User: What surface of the target, an FHA domain-containing protein from Actinomycetota, does this antibody Fv cover?

Target: MLVDEGTDVHETGELALVGSLVCVECGYSISLSVSDELPRCPACGGSRFRRASMFESPTVDADAISPAAALPTWLDSVRKQLEPGDQSVAFEYEGEPVVVSLEEGWTRIGRSGSADIQLDDATVSRRHALIIRTPDDDLRALDDRSLNGLFVNGERVEWAPLVDGDELEIGCYRLYVLES

Starting design: VH: DVQLQESGPSLVKPSQTLSLTCSVTGDSVAKNMWSWIRKFPGNRLEYMGYVSFTDLTGYNPSLKSRISITRDTSKNQYYLDLNSVTTEDTATYYCANFFLEYWGQGTLVTVSA VL: DIVLTQSPATLSVTPGNSVSLSCRASQSVEKYLHWYQQKSHESPRLLIKAASTLVSGIPSRFSGSGSGTDFTLSINSVETEDFGMYFCQQDYSILSTFGGGTKLEIK

Structure prediction before any mutation:
Amino acid sequence: MLVDEGTDVHETGELALVGSLVCVECGYSISLSVSDELPRCPACGGSRFRRASMFESPTVDADAISPAAALPTWLDSVRKQLEPGDQSVAFEYEGEPVVVSLEEGWTRIGRSGSADIQLDDATVSRRHALIIRTPDDDLRALDDRSLNGLFVNGERVEWAPLVDGDELEIGCYRLYVLES
Amino acid sequence: DVQLQESGPSLVKPSQTLSLTCSVTGDSVAKNMWSWIRKFPGNRLEYMGYVSFTDLTGYNPSLKSRISITRDTSKNQYYLDLNSVTTEDTATYYCANFFLEYWGQGTLVTVSA
Amino acid sequence: DIVLTQSPATLSVTPGNSVSLSCRASQSVEKYLHWYQQKSHESPRLLIKAASTLVSGIPSRFSGSGSGTDFTLSINSVETEDFGMYFCQQDYSILSTFGGGTKLEIK
Repeated sequence: MLVDEGTDVHETGELALVGSLVCVECGYSISLSVSDELPRCPACGGSRFRRASMFESPTVDADAISPAAALPTWLDSVRKQLEPGDQSVAFEYEGEPVVVSLEEGWTRIGRSGSADIQLDDATVSRRHALIIRTPDDDLRALDDRSLNGLFVNGERVEWAPLVDGDELEIGCYRLYVLES
Repeated sequence: DVQLQESGPSLVKPSQTLSLTCSVTGDSVAKNMWSWIRKFPGNRLEYMGYVSFTDLTGYNPSLKSRISITRDTSKNQYYLDLNSVTTEDTATYYCANFFLEYWGQGTLVTVSA
Repeated sequence: DIVLTQSPATLSVTPGNSVSLSCRASQSVEKYLHWYQQKSHESPRLLIKAASTLVSGIPSRFSGSGSGTDFTLSINSVETEDFGMYFCQQDYSILSTFGGGTKLEIK
């Protein structure tokens, strides 16, 4: 199959009209409720999308399918370095493991420079997610008006409890909850 | 140590807007999330909504077109506005923190002609 | 919405006896079920959080159990100050819901 002549391919950063788009690399579907700039694919990091209405192929619901990545090989090493009672998130940023301790109160995650955890990628909304640590060390995640959604263990959530070993998906990033 | 206090009218006429203030001491409105709850005659509790420290709001769908929760961090206060009230909005109104650990004393608001 | 159904609606007990109050959720809330007491002319008072964690300052005669959809608040040797309304509340969803309450009254 040469080129799909009837399909416009849209790239990350391009303004797209409302409706569903499908990542050409992995089939991940996003839905825009308003016209907005296309993010990178949250599933694979790809930058190219096609409109879902151009094809009869199944639409992959972001809530139904978010392929779990294999656990990073560095995660066990990071886990061994934690202090007792530490609650952290760990993720790969620009090829390097990053560990951020969660302080009591709210932690902002997003593309904005004002975020506590800045994820500078087009797949991440400026205000993407919040994590709360209560005085009793209970952890919760809250979607803070993200475009691509917040996922916990592959399920899209508005709000969810977090426990040790949980995976958060925020755009192209995977953050792992670590409790020592 | 955290204290919340509701203030506002005890009587509101139908079709008007019910406006309440929650004053917070011992904690920062700017750094936390806050809730409004009401209790109807007959002891039914209803969660009305919340406002976050990032001004994200969430509202009970039964109230969505009528409710607004806002804050003024310089006064360490947050507010409830409920538009177009009817007698069915007669209730005791409470402010509380988001996890409902600390509650105000409650204020009875009667909606009557 | 997650519906919480409390039973019984009214429970009459002689002081010194033990009681159990039920809360059933319409879907799993895991452990994110909390118990409150409300006496006349007072605000709700948190007793138990996360199904079974006793709040500091609450008497040890109160205990909670359950997970998922079925939860129980137990009061060993009820005292006269325990009479009043009891509510369950879930914050598994961001917009909390409450049970209809159980009135605990003197027999």

Model: It covers a face of strands and adjoining loops, where Trp106, Leu130, Ile132, Leu142 and Trp159 lie among charged residues such as Asp136, Arg140 and Arg145. H: and L: mark the antibody's heavy and light chains, each numbered sequentially; target residues have no prefix. All structures and outcomes here are computed, not measured.

User: What happens with L:Ser93→Thr and L:Ile94→Leu in CDR-L3?

Model: The variant is predicted to bind more tightly and becomes the best design so far. Position L:93 only grazes Trp159 either way. Leucine keeps isoleucine's contacts with Leu142 and Trp159 and adds Glu158. Its shape may fit better, but neither edit is isolated.

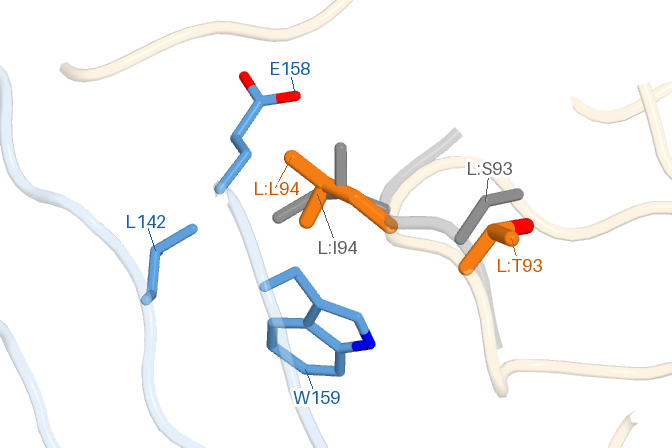
L:Ile94→Leu and L:Ser93→Thr near Leu142, Glu158 and Trp159, with old side chains gray, new ones orange and target residues blue. Throughout, dashed lines are the polar contacts of just the one model drawn; the description keeps to bonds found in a majority of the models.

User: And H:Phe53→Pro in CDR-H2?

Model: Predicted binding is about the same, so phenylalanine stays. Its ring lies against Trp106, Arg108 and Leu130, whereas proline reaches only Trp106. H:Thr54 picks up Arg108, perhaps compensating.

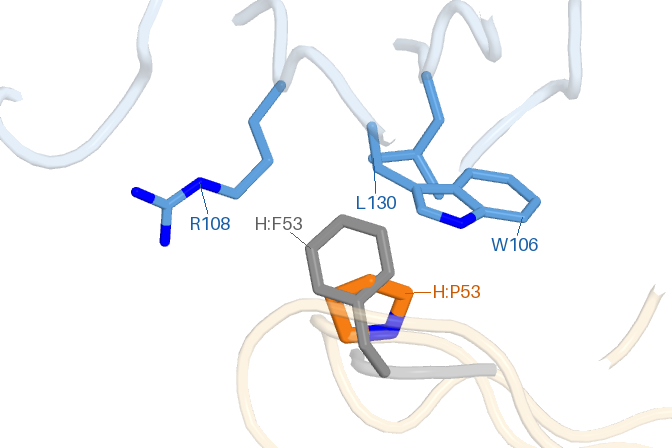
H:Phe53→Pro with Trp106, Arg108 and Leu130.

User: What about H:Phe98→Leu in CDR-H3 with L:Thr93→Pro?

Model: This variant is predicted to bind far more weakly. It has no reliable placement on the target, so its contacts are unknown. Leucine removes a ring that rests on Trp159, and proline could distort CDR-L3; either might be responsible.

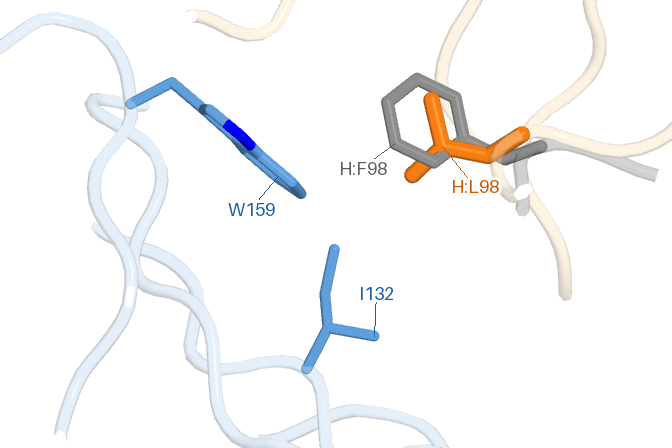
H:Phe98→Leu with Ile132 and Trp159.

User: How about H:Phe99→Val with L:Tyr32→Asn in CDR-L1?

Model: The pair is predicted to bind much more weakly, and the modelled arrangement is uncertain. H:Phe99 spans Ile132, Thr134, Arg140 and Trp159, while L:Tyr32 covers Arg140 and Pro161. Shrinking both plausibly strips away much of the packing around Arg140.

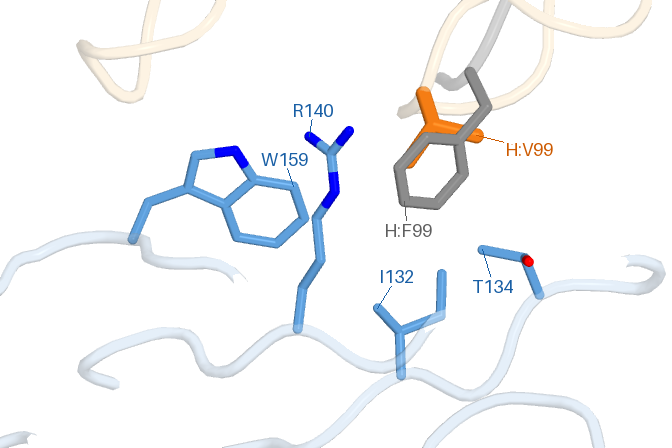
H:Phe99→Val with Ile132, Thr134, Arg140 and Trp159.

User: What does H:Thr54→Pro do?

Model: It is predicted to bind far more weakly. Threonine hydrogen-bonds to Asp144 and Arg145, with a backbone bond to Arg145 too. Proline, lacking a hydroxyl and a backbone NH, merely rests against Asp144, so the lost bonds are a likely cause. Farther away, H:Met33 loses Leu142 and L:Asp91 loses its backbone bond to Trp159.

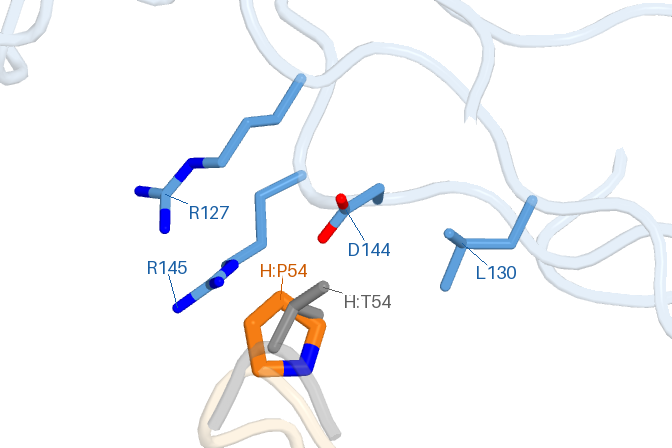
H:Thr54→Pro with Arg127, Leu130, Asp144 and Arg145.

User: And H:Phe98→Tyr with L:Val55→Glu in CDR-L2?

Model: This variant is predicted to bind more tightly, and both edits carry forward. Tyrosine keeps an aromatic ring against Trp159. Valine has no steady target contact, while glutamate sits near Asp136, where like charges would normally repel. The contacts do not explain the gain.

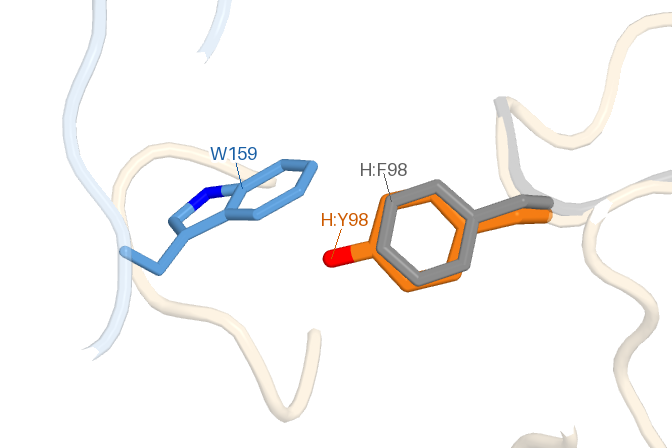
H:Phe98→Tyr beside Trp159.

User: What about L:Tyr32→Ile?

Model: With isoleucine, the antibody is predicted to bind much more weakly. It keeps Pro161 but loses Arg140, suggesting that a flat ring suits the arginine better than a branched chain. H:Met33 gains Trp159, but H:Phe53 loses Leu130, and backbone hydrogen bonds from H:Lys31 to Trp106 and L:Tyr92 to Trp159 disappear.

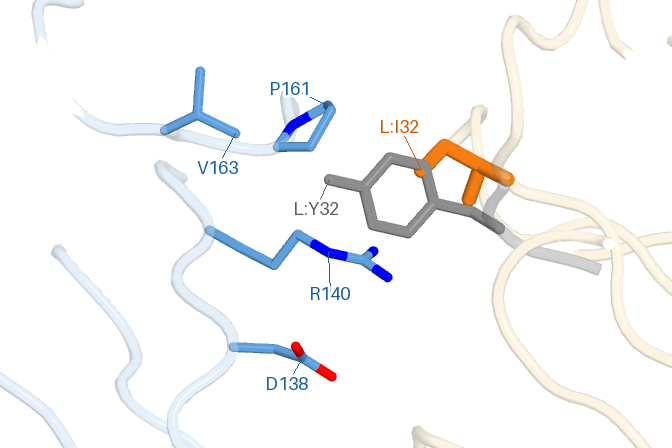
L:Tyr32→Ile with Asp138, Arg140, Pro161 and Val163.

User: How does H:Phe99→Leu fare?

Model: It is predicted to bind more weakly. Leucine retains Thr134 but loses Ile132, Arg140 and Trp159, so being hydrophobic seems insufficient without the ring's breadth. L:Tyr92 also leaves Pro161, and a new salt bridge from L:Lys31 to Asp138 does not make up the difference.

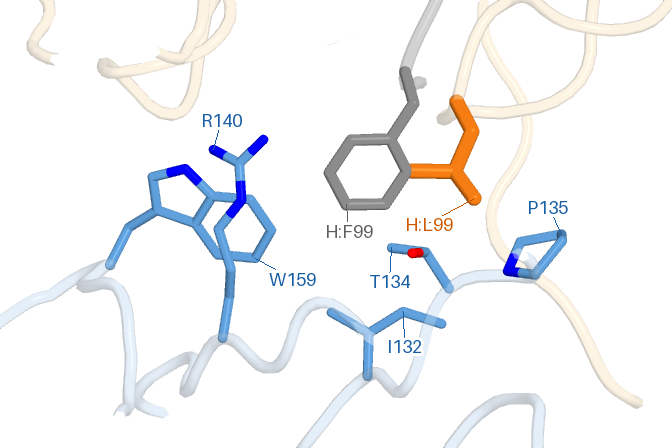
H:Phe99→Leu with Ile132, Thr134, Pro135, Arg140 and Trp159.

User: And H:Asp55→Gln in CDR-H2 with L:Tyr32→Ser?

Model: Together they are predicted to bind far more weakly. Position H:55 only brushes Arg145 before and after. Serine hardly reaches Arg140 and misses Pro161, while L:Tyr92 loses its hold on Trp159 and Pro161. The missing ring is the likelier cause, though removing a negative charge near Arg145 may contribute.

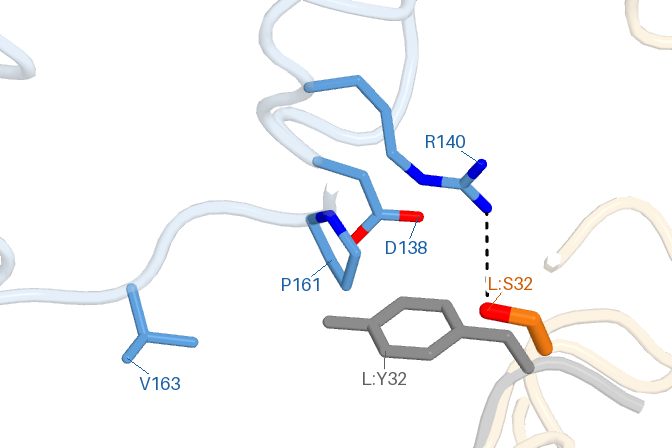
L:Tyr32→Ser with Asp138, Arg140, Pro161 and Val163.

User: What happens with L:Tyr32→Phe and L:Leu94→Tyr?

Model: The variant is predicted to bind much more weakly, with no dependable model of the complex. Phenylalanine keeps a ring for Arg140 and Pro161 but drops the hydroxyl. Tyrosine may crowd leucine's spot among Leu142, Glu158 and Trp159. The two effects cannot be separated.

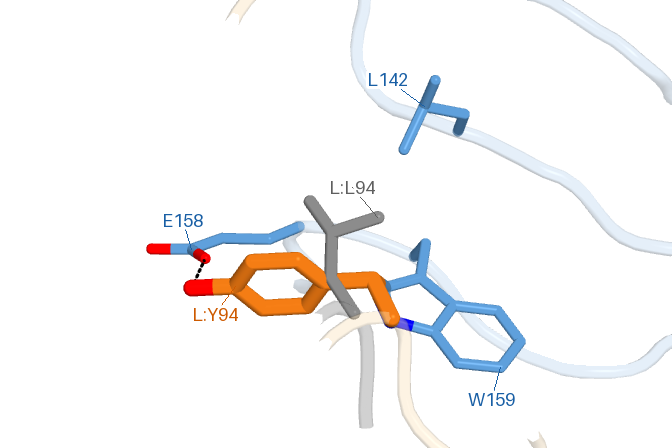
L:Leu94→Tyr with Leu142, Glu158 and Trp159.

User: How about H:Tyr98→His with L:Tyr92→Glu in CDR-L3?

Model: This combination is predicted to bind far more weakly, and where it sits is unresolved. Histidine offers Trp159 a smaller, more polar ring. Glutamate puts a charge where L:Tyr92 lies against Pro161 and bonds through its backbone to Trp159. Either could undermine this nonpolar patch.

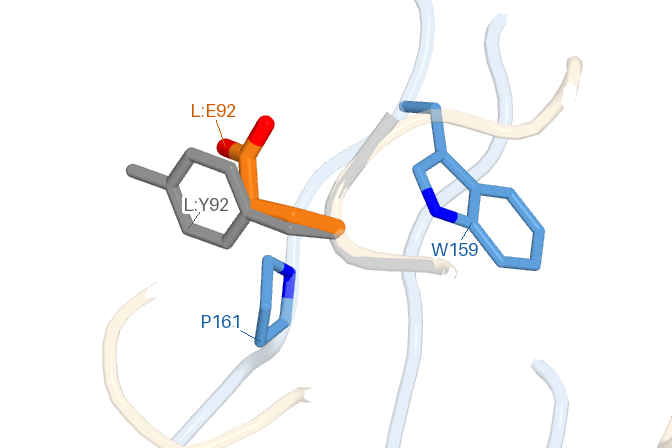
L:Tyr92→Glu with Trp159 and Pro161, the variant overlaid on the earlier design's pose.

User: What does H:Ser52→Val in CDR-H2 do?

Model: It is predicted to bind more tightly, giving a new best design so far. Serine makes no consistent target contact, while valine lightly touches Leu130 and Leu142. A small nonpolar group probably suits these leucines, although the contact is slight and H:Lys31 loses its backbone bond to Trp106.

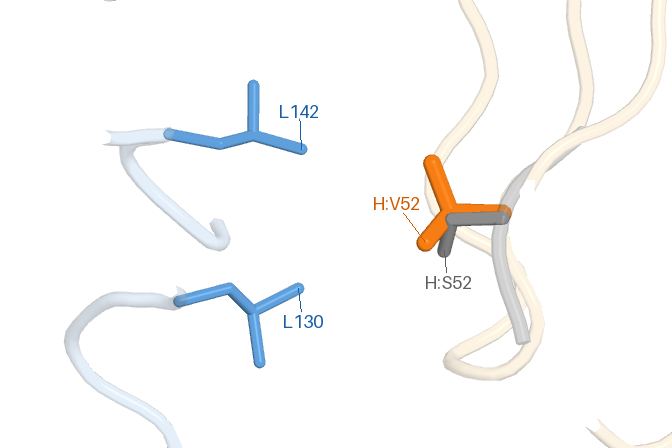
H:Ser52→Val with Leu130 and Leu142.

User: And L:Thr93→Val with L:Leu94→Ile?

Model: Predicted binding is essentially unchanged, so neither edit is kept. Valine skims Trp159 as threonine does. Isoleucine keeps Trp159 but trades Leu142 for Glu158. H:Met33 gains Trp159 and H:Tyr50 hydrogen-bonds to Glu158, possibly balancing the loss.

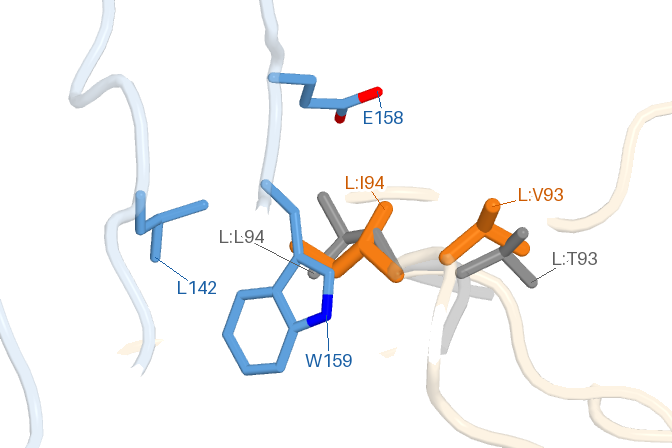
L:Leu94→Ile and L:Thr93→Val with Leu142, Glu158 and Trp159.

User: What about H:Met33→Tyr in CDR-H1 with H:Tyr98→Val?

Model: The pair is predicted to bind much more weakly. The new tyrosine keeps methionine's Trp106 contact and adds Trp159, but valine leaves Trp159 and only brushes Ile132. H:Val52 settles against Leu142, and L:Lys31 forms a salt bridge with Asp138. Losing the H:98 ring may outweigh these gains, or the added bulk at H:33 may fit poorly.

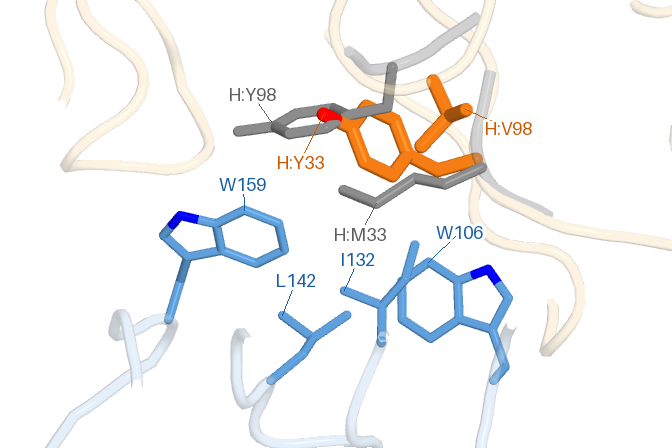
H:Met33→Tyr and H:Tyr98→Val with Trp106, Ile132, Leu142 and Trp159.

User: How does L:Tyr32→Arg fare?

Model: It is predicted to bind far more weakly. Arginine forms salt bridges with Asp136 and Asp138 and touches Thr134, but abandons Pro161 and brings positive charge against Arg140. H:Phe99 loses Arg140 and Trp159, and H:Asn32 loses its hydrogen bond to Trp106. Repulsion and disrupted packing probably outweigh the new bridges.

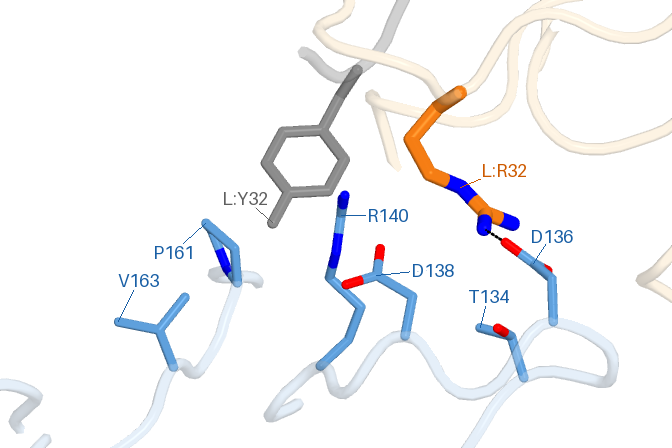
L:Tyr32→Arg with Thr134, Asp136, Asp138, Arg140, Pro161 and Val163.

User: Which design is best overall?

Model: The one carrying H:Ser52→Val, H:Phe98→Tyr, L:Val55→Glu, L:Ser93→Thr and L:Ile94→Leu. It is predicted to bind far more tightly than the starting design, and its interface is modelled with confidence.

Final design: VH: DVQLQESGPSLVKPSQTLSLTCSVTGDSVAKNMWSWIRKFPGNRLEYMGYVVFTDLTGYNPSLKSRISITRDTSKNQYYLDLNSVTTEDTATYYCANYFLEYWGQGTLVTVSA VL: DIVLTQSPATLSVTPGNSVSLSCRASQSVEKYLHWYQQKSHESPRLLIKAASTLESGIPSRFSGSGSGTDFTLSINSVETEDFGMYFCQQDYTLLSTFGGGTKLEIK

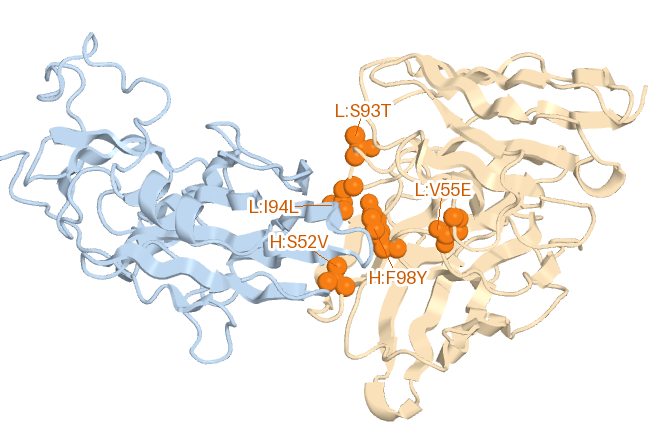
The whole final complex, with the target pale blue, the binder pale orange and side chains that differ from the start as orange spheres.

User: What does this target want from a binder?

Model: The predictions favor aromatic rings around Arg140, Trp159 and Pro161. Single edits support tyrosine at L:32 and phenylalanine at H:99, while the case for rings at H:98 and L:92 rests on paired edits. They also favor H:Thr54 hydrogen-bonding to Asp144 and Arg145, a small nonpolar residue at H:52 near Leu130 and Leu142, and leucine or isoleucine at L:94. Salt bridges from L:Asp91 to Arg140 and L:Lys49 to Asp136 persist, though their contribution is untested.

Position H:53 tolerates proline, but the predictions argue against proline at H:54, against shrinking the central rings, and against trading the packing of L:Tyr32 for a positive charge beside Arg140.